Edits to a minibinder against a bacterial PIN domain-containing protein

The target was a bacterial PIN domain-containing protein with the sequence: MKLLLDTHIILWALDDNPRLPLEARRFIMDEKNDIYYSTASVWETAIKYMSRPDKIWIGGSKLSELCRKMGYRMLPIEDRHVMALETLVCHNQDHNDPFDRMMIAQAKADGLKFVTHDYKISFYEEPCVLSV

The starting minibinder had the sequence: SLERIKRLEREIEEALEELAITDPQIKGAEANVKAAEARVKKEEAKAGGDDDDEDLKAAKVEFRHKSDELKELKALHVVYEVKLERARTRLANA

This is the structural model for those sequences.
């Protein structure tokens, strides 16, 4: 499978965090899977590091470097991903994280599974969402 | 197939070399965190409960920076541990 990891999954994988679900660990370690990270995750991490340095231990530049060393493939944001945003159906108006929306759109447009631990993402009713 | 096996063996060797490098780097970063923590405790005693003391604030910032540096090195170590495990699994299946 082609898997796009959400930002929290990436961070937990990089610091060997026990919060990383066992199913997510199995997906990441399976050699049959191609693991991707979005520039949206790099952007999200950079913003959080700059504005809330007490809440995050890594900047976007270092996140991108470690993801590349891990062998994760970068998925840059393209026009087709932005266009796919307009096709997303979310039944919970309280969930409005722009980074999550972009990554769901990228996964939908490019035929990836979006791996997430956030149950609120299930409100999108998108087949590309892989809840762990 | 012989070329794939040789590539995987080189990947294993490279990962082991990087783990040997990062081990002492982590020890040094741990020592830096301990020193920065000791400075926070010293400045807390001098400040006498004044949380707005500038020297105390600076010591806390340094402690956070040293702690983040240690976590980055540990994350790099995790990267090479994962690469090693994946390469060994692929080699066993080759």
């Amino acid at each position: 499978m082609k898997l796009l990891l959400d930002t929290h999954i990436i961070l937990w994988a990089l610091d060997d965090n026990p919060r990383l679900p066992l199913e997510a660990r199995r997906f990441i370690m399976d050699e049959k899977n191609d693991i991707y990270y979005s520039t949206a995750s790099v952007w999200e991490t950079a913003i959080k590091y700059m504005s809330r340095p007490d809440k995050i231990w890594i900047g976007g530049s270092k996140l991108s470097e470690l993801c590349r060393k891990m062998g994760y493939r970068m998925l840059p944001i393209e026009d087709r991903h932005v266009m796919a945003l307009e096709t997303l159906v979310c039944h919970n108006q309280d969930h409005n994280d722009p980074f999550d929306r972009m990554m769901i759109a990228q996964a939908k447009a490019d035929g990836l599974k979006f791996v997430t631990h956030d149950y609120k993402i299930s409100f999108y009713e998108e087949p590309c969402v892989l809840s762990v | 197939s012989l070329e794939r096996i040789k590539r995987l063996e080189r990947e294993i060797e490279e990962a082991l070399e990087e783990l040997a490098i990062t081990d002492p780097q982590i020890k040094g970063a741990e020592a830096n965190v301990k020193a920065a923590e000791a400075r926070v405790k010293k400045e807390e005693a001098k400040a006498g409960g004044d949380d707005d003391d500038e020297d105390l604030k600076a010591a806390k910032v340094e402690f956070r920076h040293k702690s983040d540096e240690l976590k980055e090195l540990k994350a790099l170590h995790v990267v090479y541990e994962v690469k090693l495990e994946r390469a060994r699994t692929r080699l066993a299946n080759a």

All structures and outcomes below reflect a prediction model's view of the interface, not laboratory measurements.

Round 1 applied A75I/R90H to the starting design, in which Ala75 lay against target Leu14 and Trp57, and Arg90 formed a salt bridge with target Glu31. Predicted binding was judged worse, and the edits were dropped. Ile75 kept Trp57 but lost Leu14, while His90 gave up the salt bridge and hydrogen-bonded to the backbone of target Met29. Binder Asp68 and Glu72 also left Trp57. Crowding at 75 or the lost charge at 90 could have been responsible.

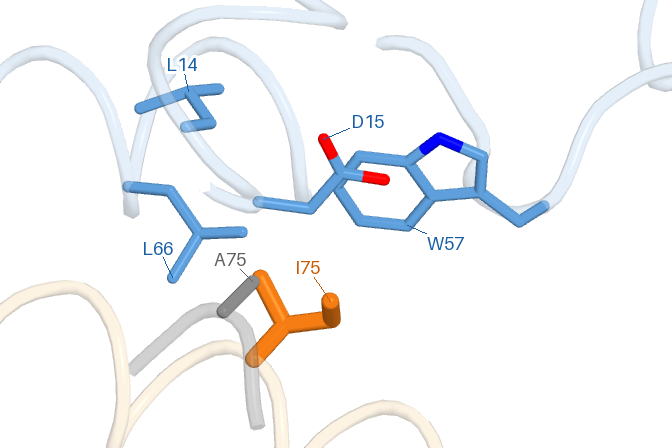
A75I beside target Leu14, Asp15, Trp57 and Leu66, with the old side chain gray, the new one orange and target residues blue. The close-ups each come from a single predicted structure, whose polar contacts are dashed; the description keeps to bonds found in a majority of the models.

Round 2 tested L76Q/E85N. Binder Leu76 had rested on target Leu66 and Lys69, and Glu85 on target Met29. The pair produced looser modelled binding and was discarded. Gln76 retained only Leu66, and Asn85 had no lasting partner. A polar amide probably suited the nonpolar surface opposite position 76 less well than leucine, although neither edit was tested alone.

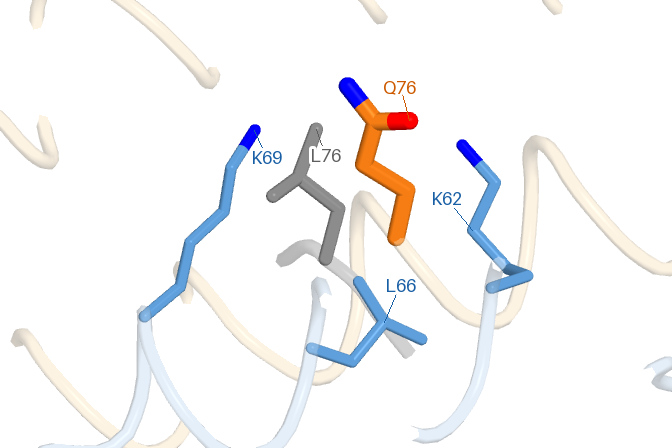
L76Q with target Lys62, Leu66 and Lys69.

Round 3 made E85M, again replacing the glutamate that touched target Met29. The edit left the predicted interaction about the same and was not kept. Met85 also lay against Met29, suggesting that a more hydrophobic partner for this residue offered little.

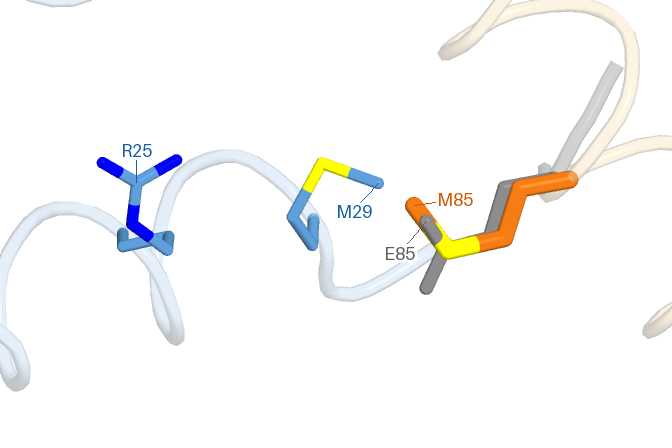
E85M with target Arg25 and Met29.

Round 4 introduced V79F at a binder valine that sat among target Leu66, Lys69 and Met70. With this edit, binding was expected to weaken greatly, and the starting design stood. The variant could not be placed reliably on the target, so its contacts were unknown. The aromatic ring was plausibly too large for the space that valine had filled.

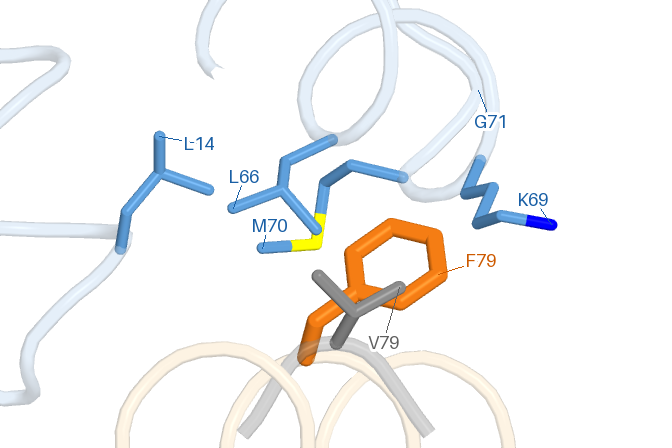
V79F laid onto the earlier design's pose, with target Leu14, Leu66, Lys69 and Met70.

Round 5 made D68N, where the binder's aspartate lay against target Trp57. The predicted affinity exceeded that of the starting design, and the variant became the working design. Asn68 touched the same tryptophan, so the contacts alone did not explain the gain. Asparagine has nearly the shape of aspartate without its charge, which may have lowered the cost of shedding water beside the indole ring.

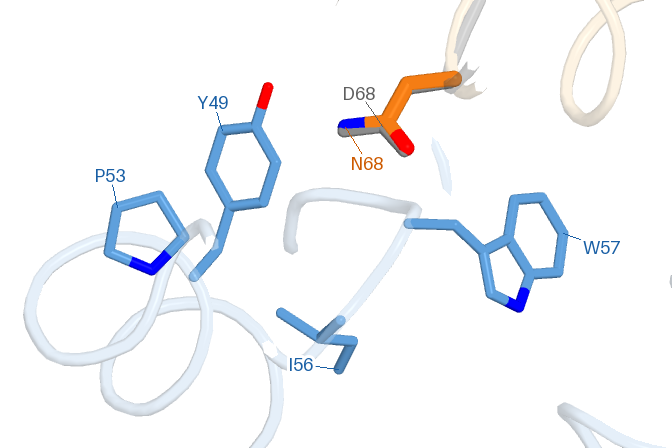
D68N with target Tyr49, Pro53, Ile56 and Trp57.

Round 6 replaced that asparagine beside target Trp57 through N68I. The computed outcome was negative for binding, and Asn68 stayed. Ile68 only grazed target Tyr49 and Trp57, and binder Glu72 lost its contact with Trp57. A side chain branched close to the backbone appeared to fit poorly here, despite being more hydrophobic.

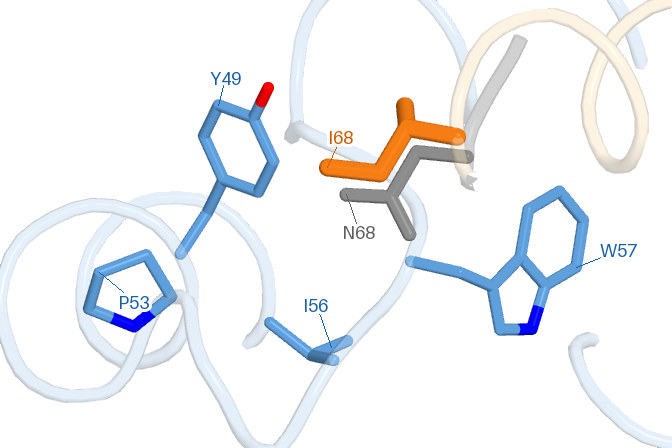
N68I with target Tyr49, Pro53, Ile56 and Trp57.

Round 7 tested K71H at a binder lysine that also leaned on target Trp57. Its modelled binding was judged better, and it joined D68N in the working design. His71 kept Trp57 while touching and hydrogen-bonding to target Asp15. Binder Ala75 moved its contact from target Leu14 to Asp15, and binder Val78 gained both. The imidazole likely helped by combining a flat surface for the tryptophan with a hydrogen-bond donor for the aspartate.

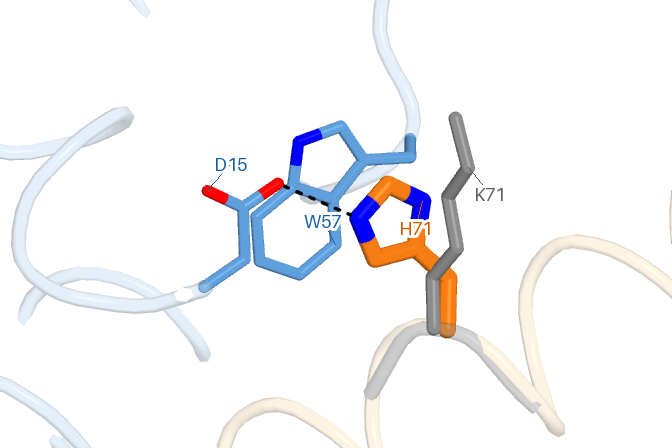
K71H with target Asp15 and Trp57.

Round 8 returned to the asparagine against target Trp57 with N68T. Compared with the working design, this produced looser predicted binding and was set aside. Thr68 made only glancing contact with target Tyr49 and Trp57, and binder Arg64, Glu72 and Ala75 lost target Pro53, Trp57 and Asp15, respectively. Threonine shares isoleucine's branching at the beta carbon, and its shape may have posed the same problem.

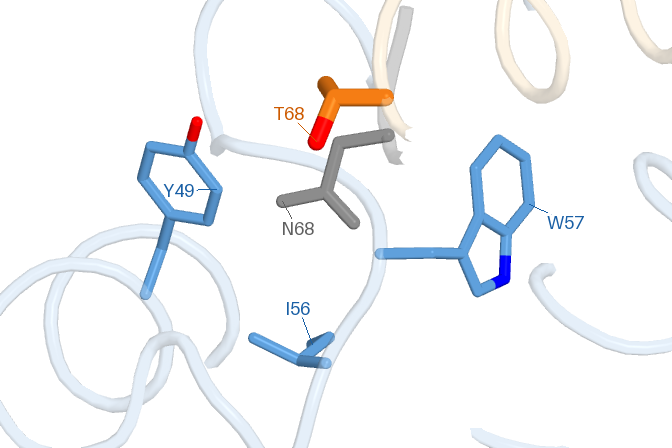
N68T with target Tyr49, Ile56 and Trp57.

Round 9 made V79Y, at a valine that by then contacted target Lys69 and Met70. The edit greatly weakened the predicted interaction and was rejected. Tyr79 kept both partners, but binder Glu72 and Ala75 came away from target Trp57, and binder Glu81 sat near the like-charged target Asp16. Together with the phenylalanine result, this suggested that a large ring at 79 kept the helix from seating properly.

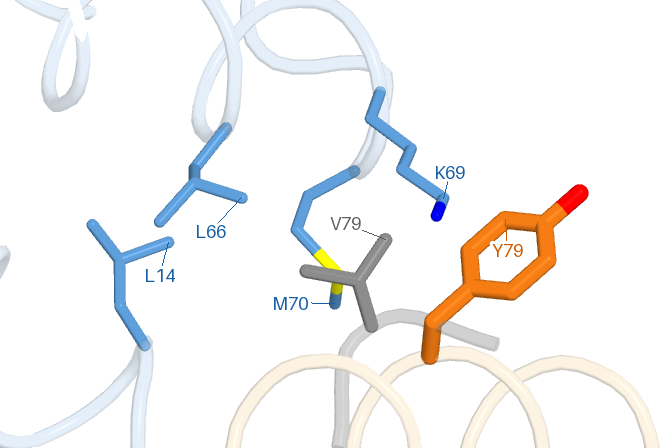
V79Y with target Leu14, Leu66, Lys69 and Met70.

Round 10 applied D23E/E72D. Binder Asp23, in the first helix, had no stable target contact, whereas Glu72 lay against target Trp57 and Lys62. Binding was expected to weaken sharply, and neither edit was kept. Glu23 likewise had no partner, Asp72 reached only Lys62, and the binder shifted on the target, separating Asn68 from Trp57 and breaking the hydrogen bond from His71 to target Asp15. Shortening the side chain at 72 may have removed support for the tryptophan, though its effect was not isolated.

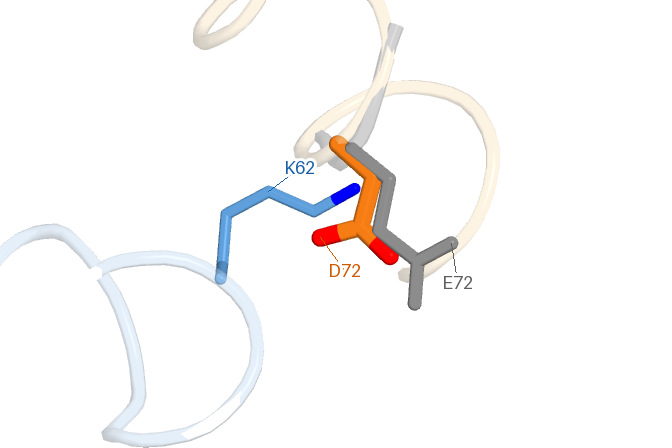
E72D with target Lys62, the old binder laid onto the new pose.

Round 11 tested E85A, at a glutamate that only brushed target Met29 in the working design. The predicted affinity roughly equalled that of the working design, which was retained. Ala85 made no persistent contact, implying that the glutamate had contributed little.

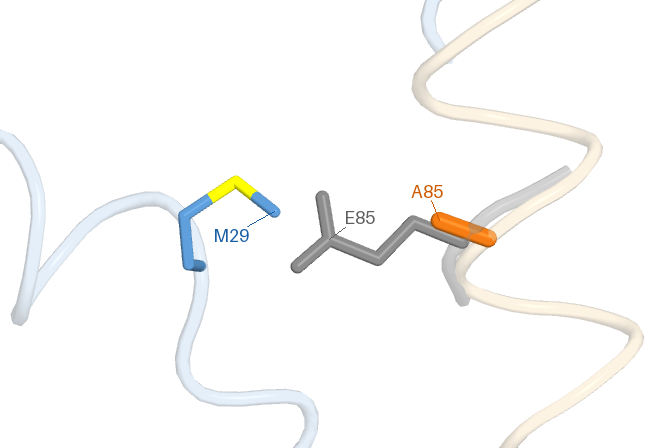
E85A with target Met29.

Round 12 introduced E72M/V78L. Binder Glu72 had touched target Trp57 and Lys62, and Val78 had touched target Leu14, Asp15 and Asp16. The computed result was unfavorable for binding, and the pair was dropped. Met72 added target Ile58 to the existing partners, while Leu78 lost Leu14. Binder Ala75 also left Asp15, and binder Arg90 stopped packing against target Glu31. The added contact may have come at the expense of fit elsewhere along the helix.

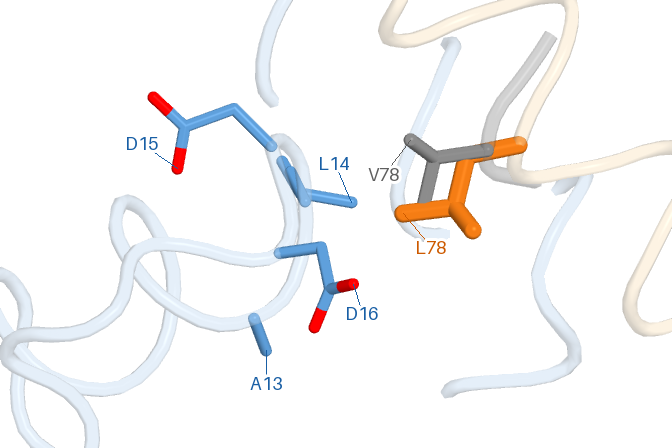
V78L, from the E72M/V78L pair, with target Ala13, Leu14, Asp15 and Asp16.

Round 13 made N68L at the asparagine next to target Trp57. The variant was judged worse in predicted binding, so Asn68 remained. Leu68 still touched Trp57, and new hydrogen bonds appeared elsewhere, but binder Val78 lost target Leu14 and binder Arg86 lost its bond to the backbone of target Ile28. Since leucine is not beta-branched, branching alone could not explain the results at 68. The site seemed to prefer a small, flat, neutral amide.

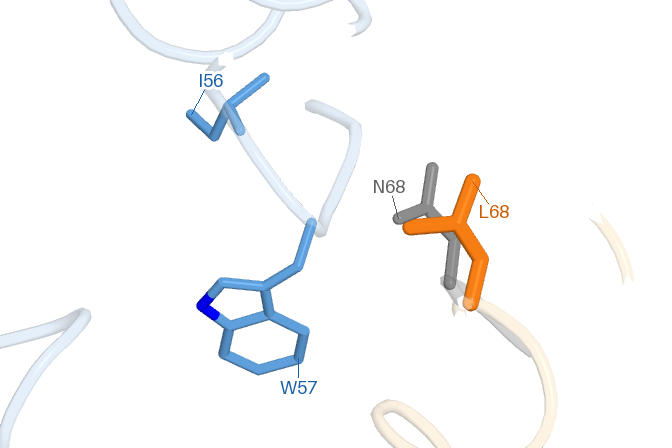
N68L with target Ile56 and Trp57.

Round 14 tested V78L alone, replacing the valine that lay across target Leu14, Asp15 and Asp16. It produced about equivalent modelled binding and was not adopted. Leu78 again kept the aspartates and lost Leu14, a change that was evidently tolerated. This pointed to Met72, alone or in combination with Leu78, as the source of the decline in round 12.

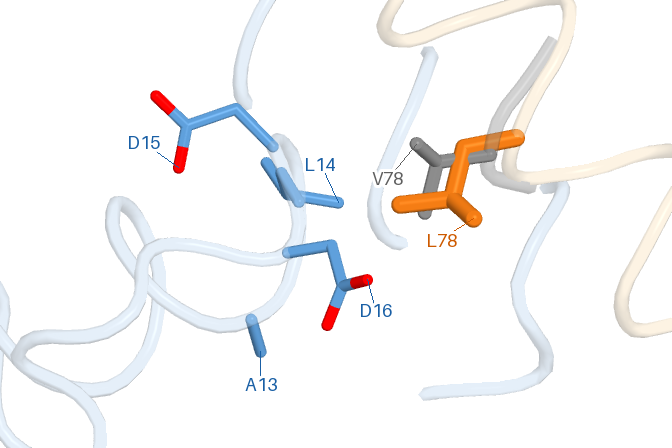
V78L as a single edit, with target Ala13, Leu14, Asp15 and Asp16.

Round 15 applied H71E to the histidine that touched target Trp57 and hydrogen-bonded to target Asp15. The edit severely weakened the predicted interaction, and His71 was retained. Glu71 stayed against Trp57 but lost Asp15 entirely, while binder Glu72 left Trp57 and binder Ala75 left Asp15. A charged carboxylate cannot donate a hydrogen bond and was probably repelled by the aspartate.

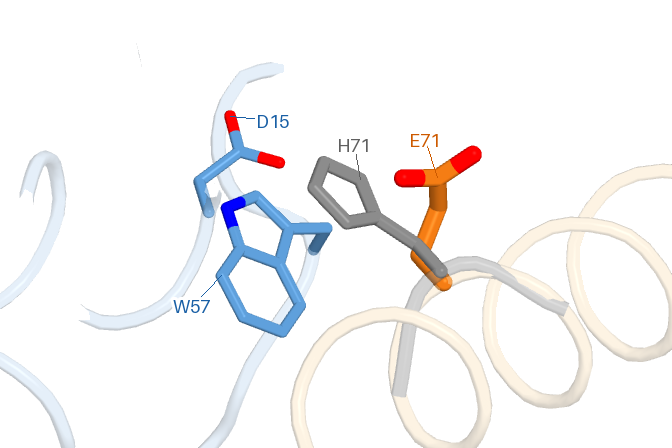
H71E with target Asp15 and Trp57.

Round 16 tested E72V/V78H, replacing the glutamate against target Trp57 and Lys62 and the valine against target Leu14, Asp15 and Asp16. Binding was expected to strengthen, and both edits entered the working design. Val72 kept Trp57 and Lys62 and added target Ile58, while His78 hydrogen-bonded to the backbone of target Ala13 and rested on Asp16. Methionine had also reached Ile58, so that contact alone was an unlikely explanation. The compactness of valine, the new hydrogen bond or both could have accounted for the gain.

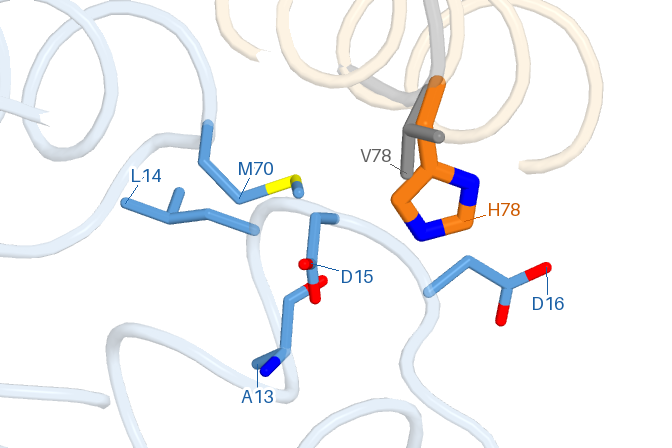
V78H with target Ala13, Leu14, Asp15, Asp16 and Met70.

Round 17 made K83V, removing a binder lysine that hydrogen-bonded to the backbone of target Lys69. The predicted affinity approximately matched that of the working design, and the lysine was kept. Val83 only skimmed Lys69, and binder Arg64 lost target Asp54. The hydrogen bond appeared to be worth little, perhaps because water could satisfy the same groups.

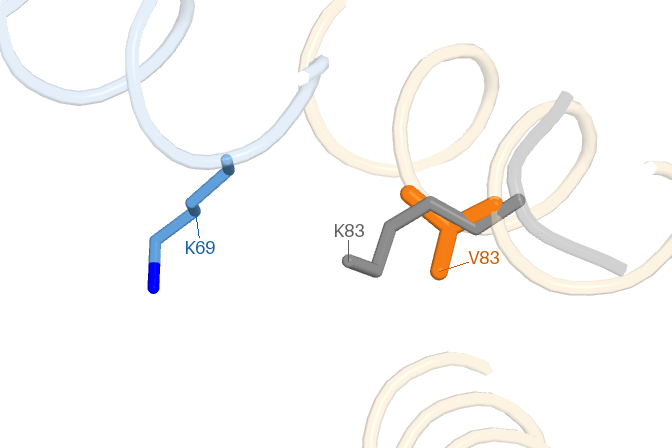
K83V with target Lys69.

Round 18 repeated E85A in the updated working design, where Glu85 no longer had a consistent target partner. The computed outcome was flat for binding, and the edit was not carried forward. Ala85 had no partner either, in keeping with a position at the margin of the interface.

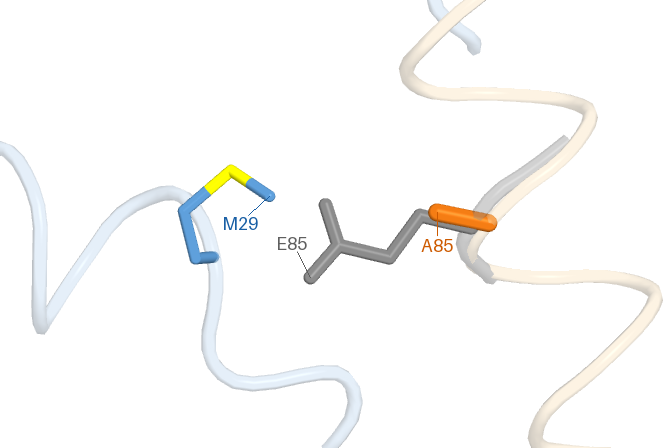
E85A in the updated design, with target Met29.

Round 19 introduced A31G in the binder's first helix, at an alanine without stable target contact. Predicted binding was judged about the same, and the working design was unchanged. Gly31 also stayed clear of the target. Glycine generally destabilizes helices, but no such cost was evident in the predicted binding.

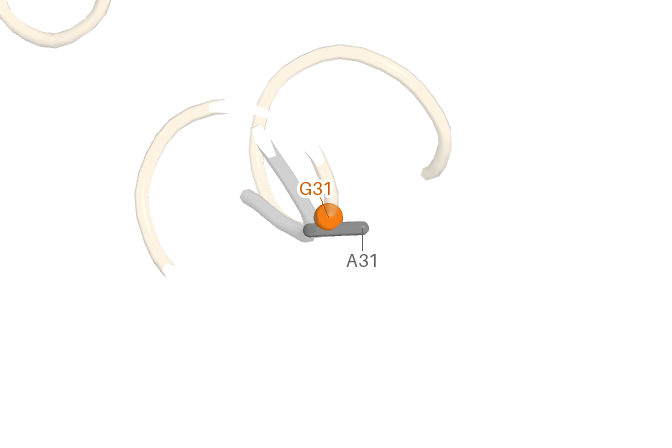
A31G, with no target residue close enough to be drawn.

The best design overall was the one from round 16, carrying D68N/K71H/E72V/V78H, and its predicted binding was far better than that of the starting design. Its sequence was: SLERIKRLEREIEEALEELAITDPQIKGAEANVKAAEARVKKEEAKAGGDDDDEDLKAAKVEFRHKSNELHVLKALHHVYEVKLERARTRLANA

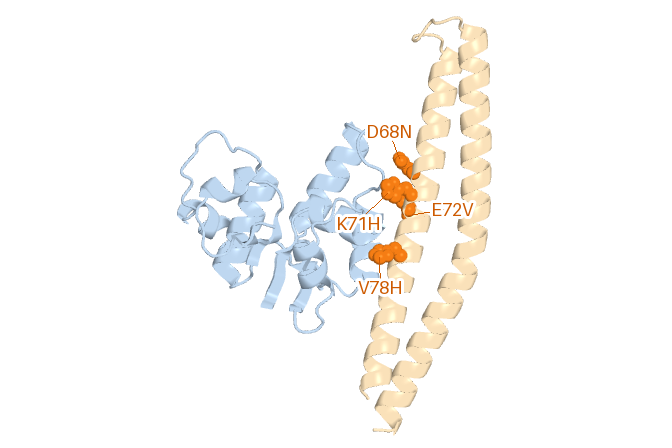
The final complex, with the target pale blue, the binder pale orange and the side chains that differ from the start as orange spheres.

Taken together, the predictions favored an interface carried by one face of the binder's second helix, with positions 68, 71, 72 and 75 gathered around target Trp57. They preferred neutral asparagine at 68 and a histidine at 71 that could also hydrogen-bond to target Asp15. Compact valine at 72 and a histidine at 78 reaching the backbone of target Ala13 were favored as a pair, and small, nonpolar Val79 suited the surface of target Lys69 and Met70. Alanine at 75, leucine at 76 and an arginine at 90 paired with target Glu31 seemed worth keeping, although each was changed only alongside another edit. Binder Arg64, Val82 and Arg86 made further contacts but were not varied, while positions 31, 83 and 85 tolerated the single edits tried.

The predictions most strongly disfavored aromatic rings at binder position 79, an acid at 71 and the pair that shortened Glu72 to aspartate. They also disfavored isoleucine, threonine and leucine at 68, and probably methionine at 72. Overall, they favored closely fitting side chains around target Trp57 and hydrogen bonds to target Ala13 and Asp15 over added hydrophobic bulk.